Designing a minibinder for an XRE family regulator

Our target is an XRE family transcriptional regulator from Bacteroidota. The site we are looking at spans a helical surface, the strands beside it and the surrounding loops.

Here is the target: MDEIYKTKAIFRIEYELIFNIKGLRGERGWSQEVLSGKMGLAENFVGKCESLDQPEKYNLRHLGILKKVFGLKSLDDFFPNGIPKDEQIVIHYKKYLRKRLTGLIRN

And here is our starting binder, 91 residues long: GYYFDFHPNNGENNYAEIFDENGELEKKVGLKKEIFEKLDKLMEELAEESKGLSEEEVEKKIKEFERKVNEIKDGLSLEQAFIVDIYVTDV

A model of the two together, with the target as the first chain:
């Protein structure tokens, strides 16, 4: 049995920001594309930010835009449970690869 | 000739494990079998529909594929969407 895995590190605050913004758009029934449009950005922008394997992340300018788009009273609303611990979390992807190749079969 | 018989194990799923900075397991997340089946179908369709096409036309097929995958990911947690991303781009 072979295992193939990938590892990704992300700061907990960045992970929580993505999670909370996704929750905010979900509460409003907005797709990634709808939110990107409301932000005035490319239609795939939110999708890239929500993809942990992609480099795109929300920055301070984006938070300003999102505060207005979501109608939030304070930047604290992006972190309803407060600022998380300053740490990296590590995400391991484990792939259970069942080998199904029986080699070359010549006819 | 040879063939490639690719059959994902029923109930055998790729999964994600999340560890804190101390190396302690915080969370383990998987996907339903139906999600892997949808992804397999989309990848098979991309491969088949891309045969004989120009590079430009293949890129259009890839963008359509990505849109369909993103629709699936929208209904998933961030951890589950991470599994999807790795699964569809994995070697």
């Amino acid at each position: 049995m072979d295992e193939i895995y990938k590892t990704k590190a992300i700061f907990r605050i960045e992970y929580e920001l993505i999670f909370n913004i996704k929750g905010l758009r979900g509460e409003r029934g907005w797709s990634q594309e709808v939110l990107s449009g409301k932000m005035g950005l490319a239609e795939n922008f939110v999708g890239k930010c929500e993809s942990l394997d992609q480099p795109e992340k929300y920055n301070l300018r984006h938070l300003g835009i999102l505060k207005k788009v979501f109608g939030l009273k304070s930047l604290d609303d992006f972190f309803p449970n407060g600022i998380p611990k300053d740490e990296q979390i590590v995400i391991h992807y484990k792939k259970y690869l069942r080998k199904r190749l029986t080699g070359l079969i010549r006819n | 000739g040879y063939y490639f018989d690719f059959h994902p194990n029923n109930g055998e799923n790729n999964y994600a494990e999340i560890f804190d900075e101390n190396g302690e397991l915080e969370k383990k997340v998987g996907l339903k079998k139906e999600i892997f089946e949808k992804l397999d179908k989309l990848m098979e369709e991309l491969a088949e529909e891309s045969k004989g096409l120009s590079e430009e036309e293949v890129e259009k097929k890839i963008k359509e594929f990505e849109r369909k995958v993103n629709e699936i990911k929208d209904g998933l947690s961030l951890e589950q969407a991470f599994i999807v991303d790795i699964y569809v781009t994995d070697v």

Every structure and binding effect that follows is computed, and none has been measured. Each mutant is built on the best design so far, which we call the parent, and is compared with it. Mutations are always in the binder.

Mutant 1. We begin with G1I+N9I, both in loops. G1 grazes the target's R106, while N9 hydrogen-bonds to its R98 and rests against it. It would seem that the pair leaves predicted affinity about where it was. Both isoleucines only skim the target, so the lost hydrogen bond probably matters little.

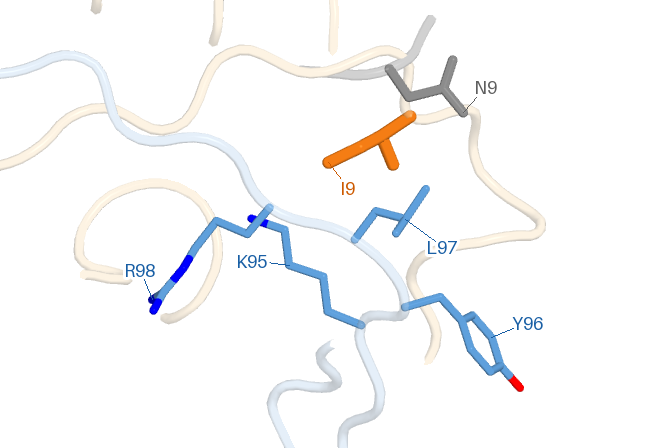
N9I near target K95 to R98, with the old side chain gray, the new one orange and the target's residues blue. Here and below, any dashes link polar atoms that lie close in one sampled model; the text follows the consensus of the predictions, so the two can differ.

Mutant 2. Next comes E12K+L78V+E79R. E12 has no lasting contact, but in the binder's third helix L78 nestles among target Y15, I18, F19, E50 and L52, and E79 hydrogen-bonds to that same Y15. This variant's predicted binding underperforms the parent's. No reliable pose emerges. Valine may underfill the largely hydrophobic patch, though we cannot separate the three mutations.

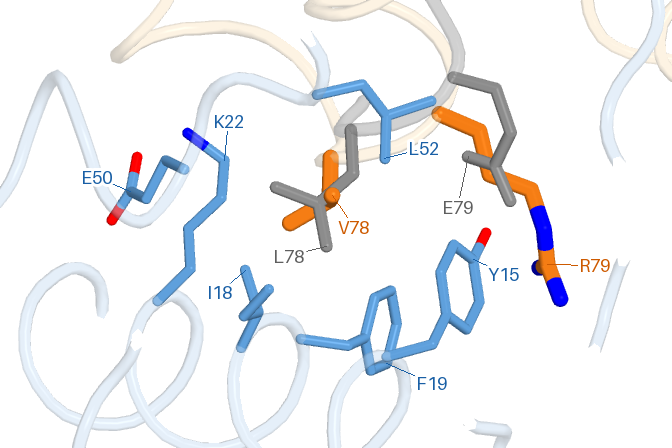
L78V+E79R with target Y15, I18, F19 and L52.

Mutant 3. Now take H7W+Y15W, again in loops. H7 brushes target R98 and R100, and the binder's Y15 lies against target K94, sharing a backbone hydrogen bond. Placed in the parent, the pair leaves modelled binding much as it was. W7 leans on target R98, and W15 keeps the backbone bond while adding target D2, K95 and Y96. More contact need not bring a benefit.

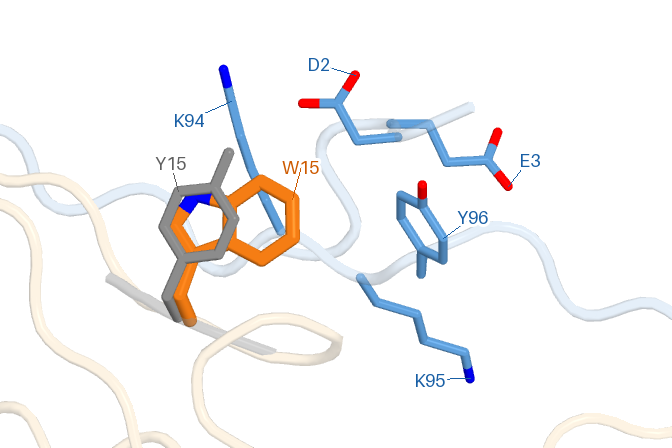
Y15W beside target D2, K94, K95 and Y96.

Mutant 4. In D5E+N14Q, loop residue D5 starts with a salt bridge to target R100, and N14 with hydrogen bonds to target Y93 and the backbone of Y96. In models of the complex, the variant binds about as favorably as the parent. Q14 retains the bond to Y93, but E5 loses the bridge, which appears dispensable.

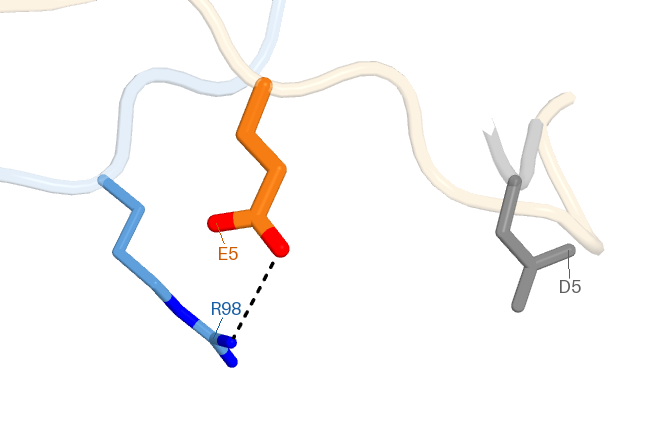
D5E near target R98, with the old binder laid onto the new pose.

Mutant 5. Consider D20S+L76Y, both in loops. D20 lightly touches target R12, E87 and Q88, and the backbone of L76 hydrogen-bonds to target K22. Computed affinity would seem to stay where it was. Both positions keep their contacts, which makes sense at 76, since a backbone bond can survive a change of side chain.

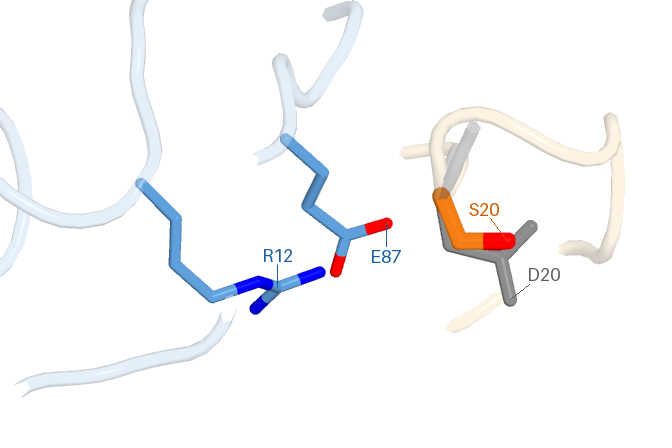
D20S beside target R12 and E87.

Mutant 6. We turn to E17Y+E21S. E17, in the first strand, pairs its backbone with target H92 and forms a salt bridge with target K94. Loop residue E21 bridges to target K85 but also sits near the target's negative E87. The variant is predicted to outperform the parent, and we carry both mutations forward. Both bridges go, while Y17 keeps the backbone pairing and S21 adds a hydrogen bond to E87. Trading repulsion for a hydrogen bond is a plausible reason, although neither mutation is tested alone.

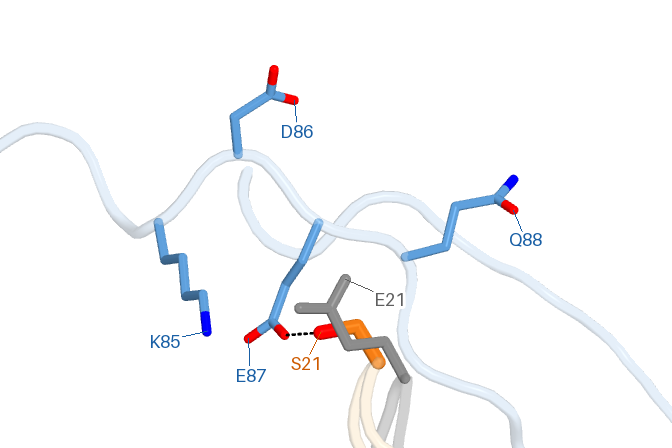
E21S alongside target K85 to Q88.

Mutant 7. With Y3H+F19Y, we change a loop tyrosine that skims target G103 and I105, and a strand phenylalanine that lies on target H92 and pairs its backbone with target V90. In the parent, these mutations leave expected binding essentially unchanged. H3 stays peripheral and Y19 keeps both interactions, so either ring seems to serve in this setting.

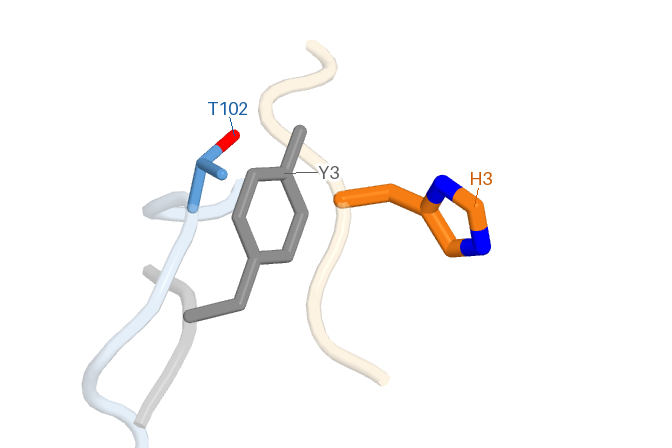
Y3H near target T102, with the old binder superimposed on the new pose.

Mutant 8. F19I+I83E changes that same ring on target H92, along with I83, which sits against target Y93 from the third helix. In the models, this variant binds far less favorably than the parent. There is no dependable pose to inspect. Losing the flat ring could be costly, as could putting a charge into a hydrophobic contact.

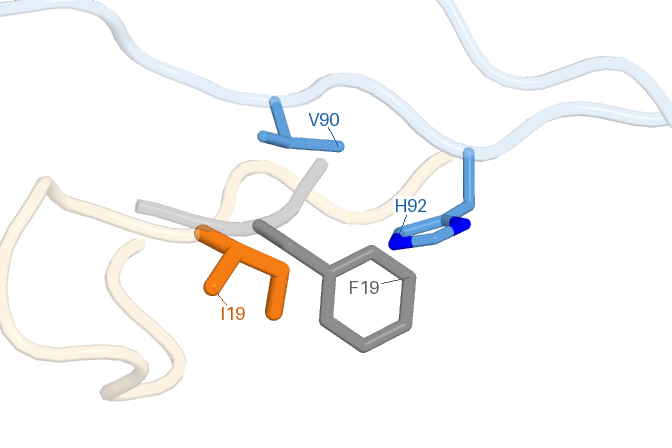
F19I with target V90 and H92.

Mutant 9. Here we have N9D+E26Y+V91A. N9 now has no steady partner, V91 grazes target L101, and E26, in the second strand, forms a salt bridge with target R12. It would seem that the trio leaves predicted affinity far lower. The binder cannot be placed with confidence. Removing the charge that pairs with R12 is a natural suspect, but the other mutations may contribute.

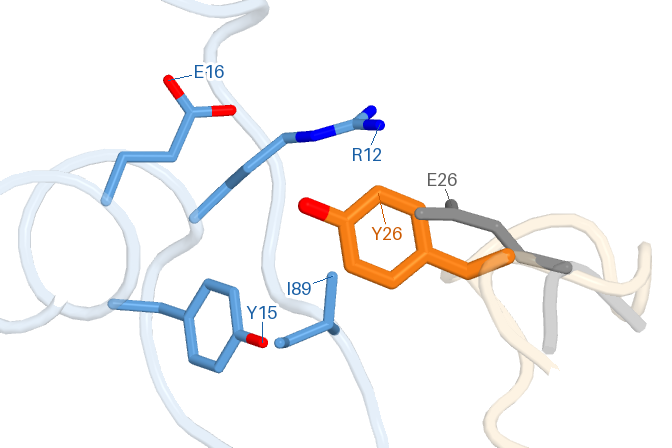
E26Y with target R12, Y15, E16 and I89.

Mutant 10. H7Y+Y15Q takes us back to the loops. H7 has no stable contact in this parent, and the binder's Y15 only brushes target H92 to K94. The variant's computed binding parallels the parent's. Y7 just reaches target R98 and Q15 keeps the same light contacts, suggesting that neither position bears much load.

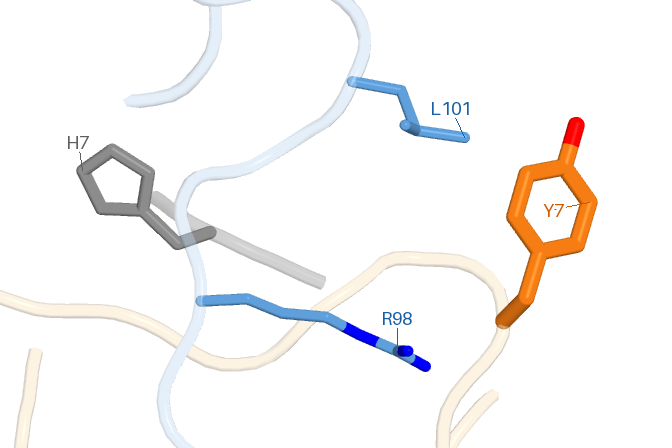
H7Y near target R98 and L101, with the old binder overlaid on the new pose.

Mutant 11. In Y2V+N14Q, Y2 has no regular partner, while N14 rests on target Y93 and hydrogen-bonds to it. Introduced into the parent, the pair leaves predicted binding about level. V2 stays uninvolved, and Q14 keeps the hydrogen bond while leaning on target K95. One amide apparently stands in for the other.

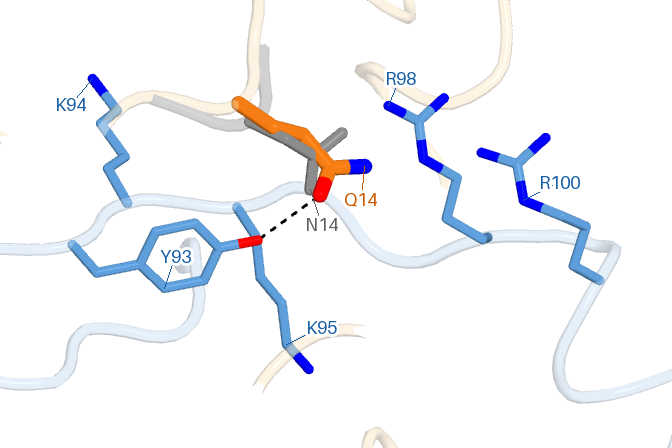
N14Q beside target Y93, K94 and K95.

Mutant 12. Now for F19Y+E79Y. The binder's F19 still lies on target H92, and E79 touches target Y15 and hydrogen-bonds to it. In the modelled complex, the variant binds far more favorably than the parent, and takes its place. The pose shifts, Y19 keeps the old contacts, and Y79 spreads across target Y15, L52, I89 and I91. An aromatic ring probably suits this hydrophobic surface better than a carboxylate does. Since F19Y made little difference in mutant 7, E79Y looks the likelier driver, though the two may cooperate.

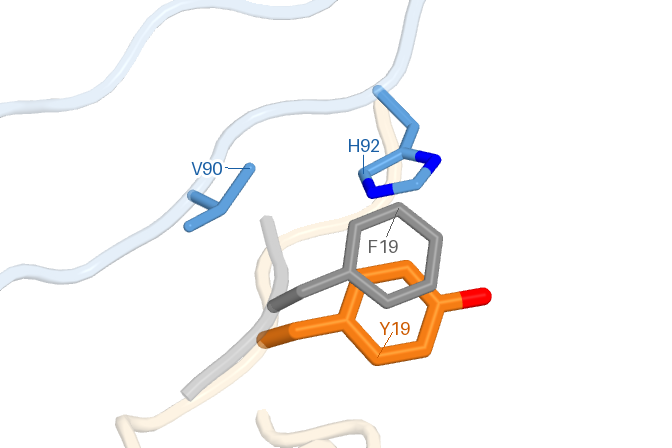
F19Y beside target V90 and H92.

Mutant 13. A16T+Y17I alters the first strand, where A16 lightly touches target I91 to Y93 and Y17 pairs its backbone with target H92. Modelled affinity would seem to end up lower. Yet T16 settles against target I91 and Y93, and I17 keeps the backbone bond, so the local contacts do not explain the result. Both new side chains branch at the beta carbon, which may fit awkwardly here.

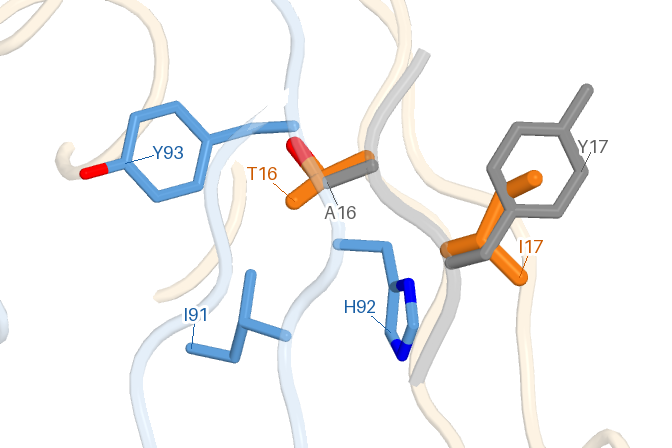
A16T+Y17I opposite target I91, H92 and Y93.

Mutant 14. G1Q+A16V changes that alanine again, together with G1, which now grazes target K99. The variant's expected binding falls short of the parent's. Q1 skims target Y96 and V16 meets target I91 and Y93, but the pose moves and the binder's F82 loses contact with Y93. Perhaps branching close to the backbone disturbs the neighboring packing.

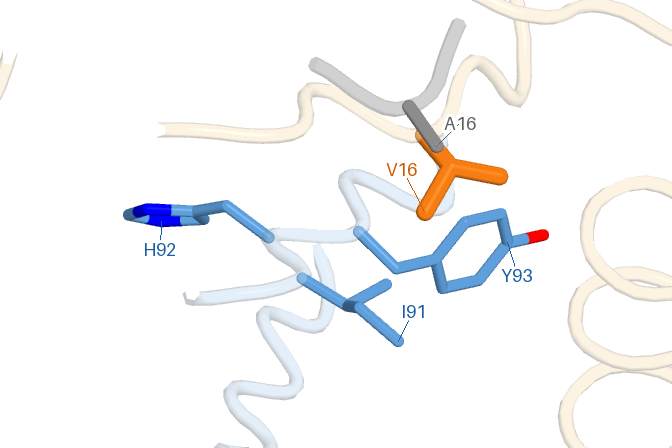
A16V with target I91, H92 and Y93.

Mutant 15. Y19F+K63R removes the hydroxyl from the ring on target H92 and changes a second-helix lysine with no steady contact. Placed in the parent, the pair shifts computed binding unfavorably. The binder's F19 keeps its backbone bond but no longer lies on H92, and R63 finds no partner. That suggests tyrosine is useful at 19 once Y79 is present, although K63R could play a part.

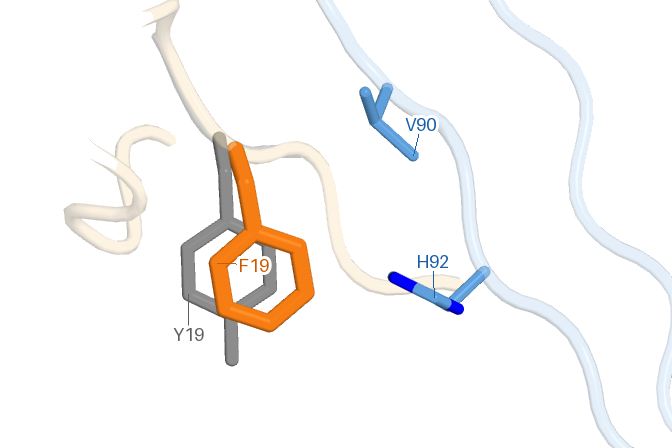
Y19F next to target V90 and H92.

Mutant 16. Take E12R+N14Q+A16L. E12 has no lasting contact, N14 now rests on target Y96, and A16 brushes target I91 to Y93. In the models, this variant binds more favorably than the parent, so all three mutations are kept. The binder's R12 remains unengaged, Q14 hydrogen-bonds to the backbone of target K94, and L16 fits against target I91 and Y93. Threonine and valine reached those residues too, so shape may be what counts, as leucine branches farther from the backbone. Still, we cannot give it sole credit.

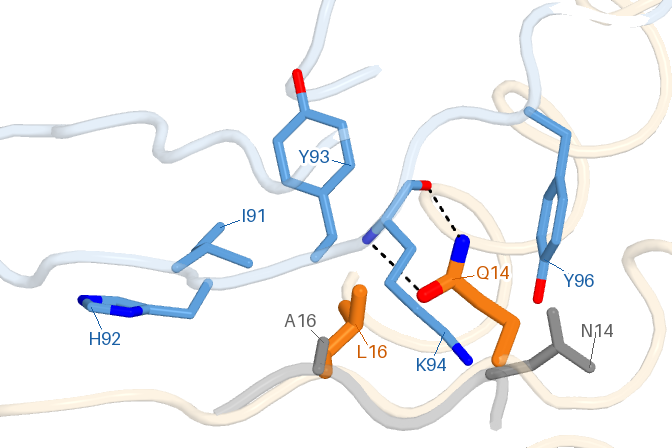
A16L+N14Q alongside target I91, Y93, K94 and Y96.

Mutant 17. A47V+A81M enlarges alanines in the first and third helices, neither in steady contact with the target. It would seem that the pair leaves predicted affinity lower. V47 skims target L101 and L104, and M81 presses on target K22. Elsewhere, the binder's M43 loses target R100 and its K73 loses a hydrogen bond to target S51, so the added bulk may unsettle the existing fit.

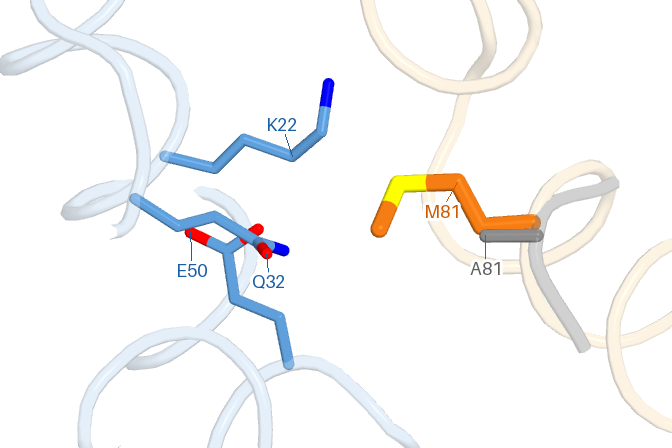
A81M near target K22, Q32 and E50.

The best design overall is therefore mutant 16, which carries E12R+N14Q+A16L+E17Y+F19Y+E21S+E79Y. It is predicted to bind far better than the starting binder, and its interface is modelled with confidence.

Here is its sequence: GYYFDFHPNNGRNQYLYIYDSNGELEKKVGLKKEIFEKLDKLMEELAEESKGLSEEEVEKKIKEFERKVNEIKDGLSLYQAFIVDIYVTDV

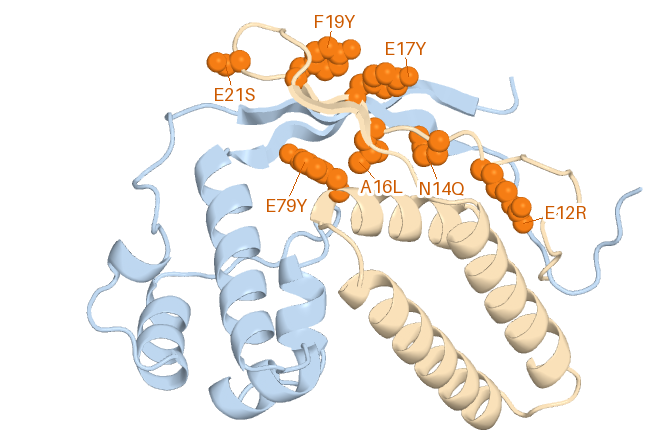
The whole final complex, with the target pale blue, the binder pale orange and the side chains that differ from the start as orange spheres.

So what does this target want? The predictions favor a binder strand that pairs, through the backbone at 17 and 19, with target H92 and V90. Along that strand, they favor leucine at 16 against target I91 and Y93, and tyrosine at 19 over target H92. Nearby, a small, neutral hydrogen-bonding residue at 21 seems to suit the target's acidic E87.

They also favor a hydrophobic face on the binder's third helix, with leucine at 78 on the target's helical patch and tyrosine at 79 reaching across to its strand. The binder's F82 and I86 extend that face, and its acidic E26 and D74 pair with target R12 and R25, though none of these four is tested alone.

The things to avoid, each inferred from combined mutations, are beta-branched residues at 16, losing the ring at 19 or the acid at 26, shrinking 78, placing charge at 79 or 83, and adding bulk at 47 and 81. Extra contacts from the binder's opening loop generally bring little predicted benefit, and the models favor a close fit along the paired strand and the helix beside it.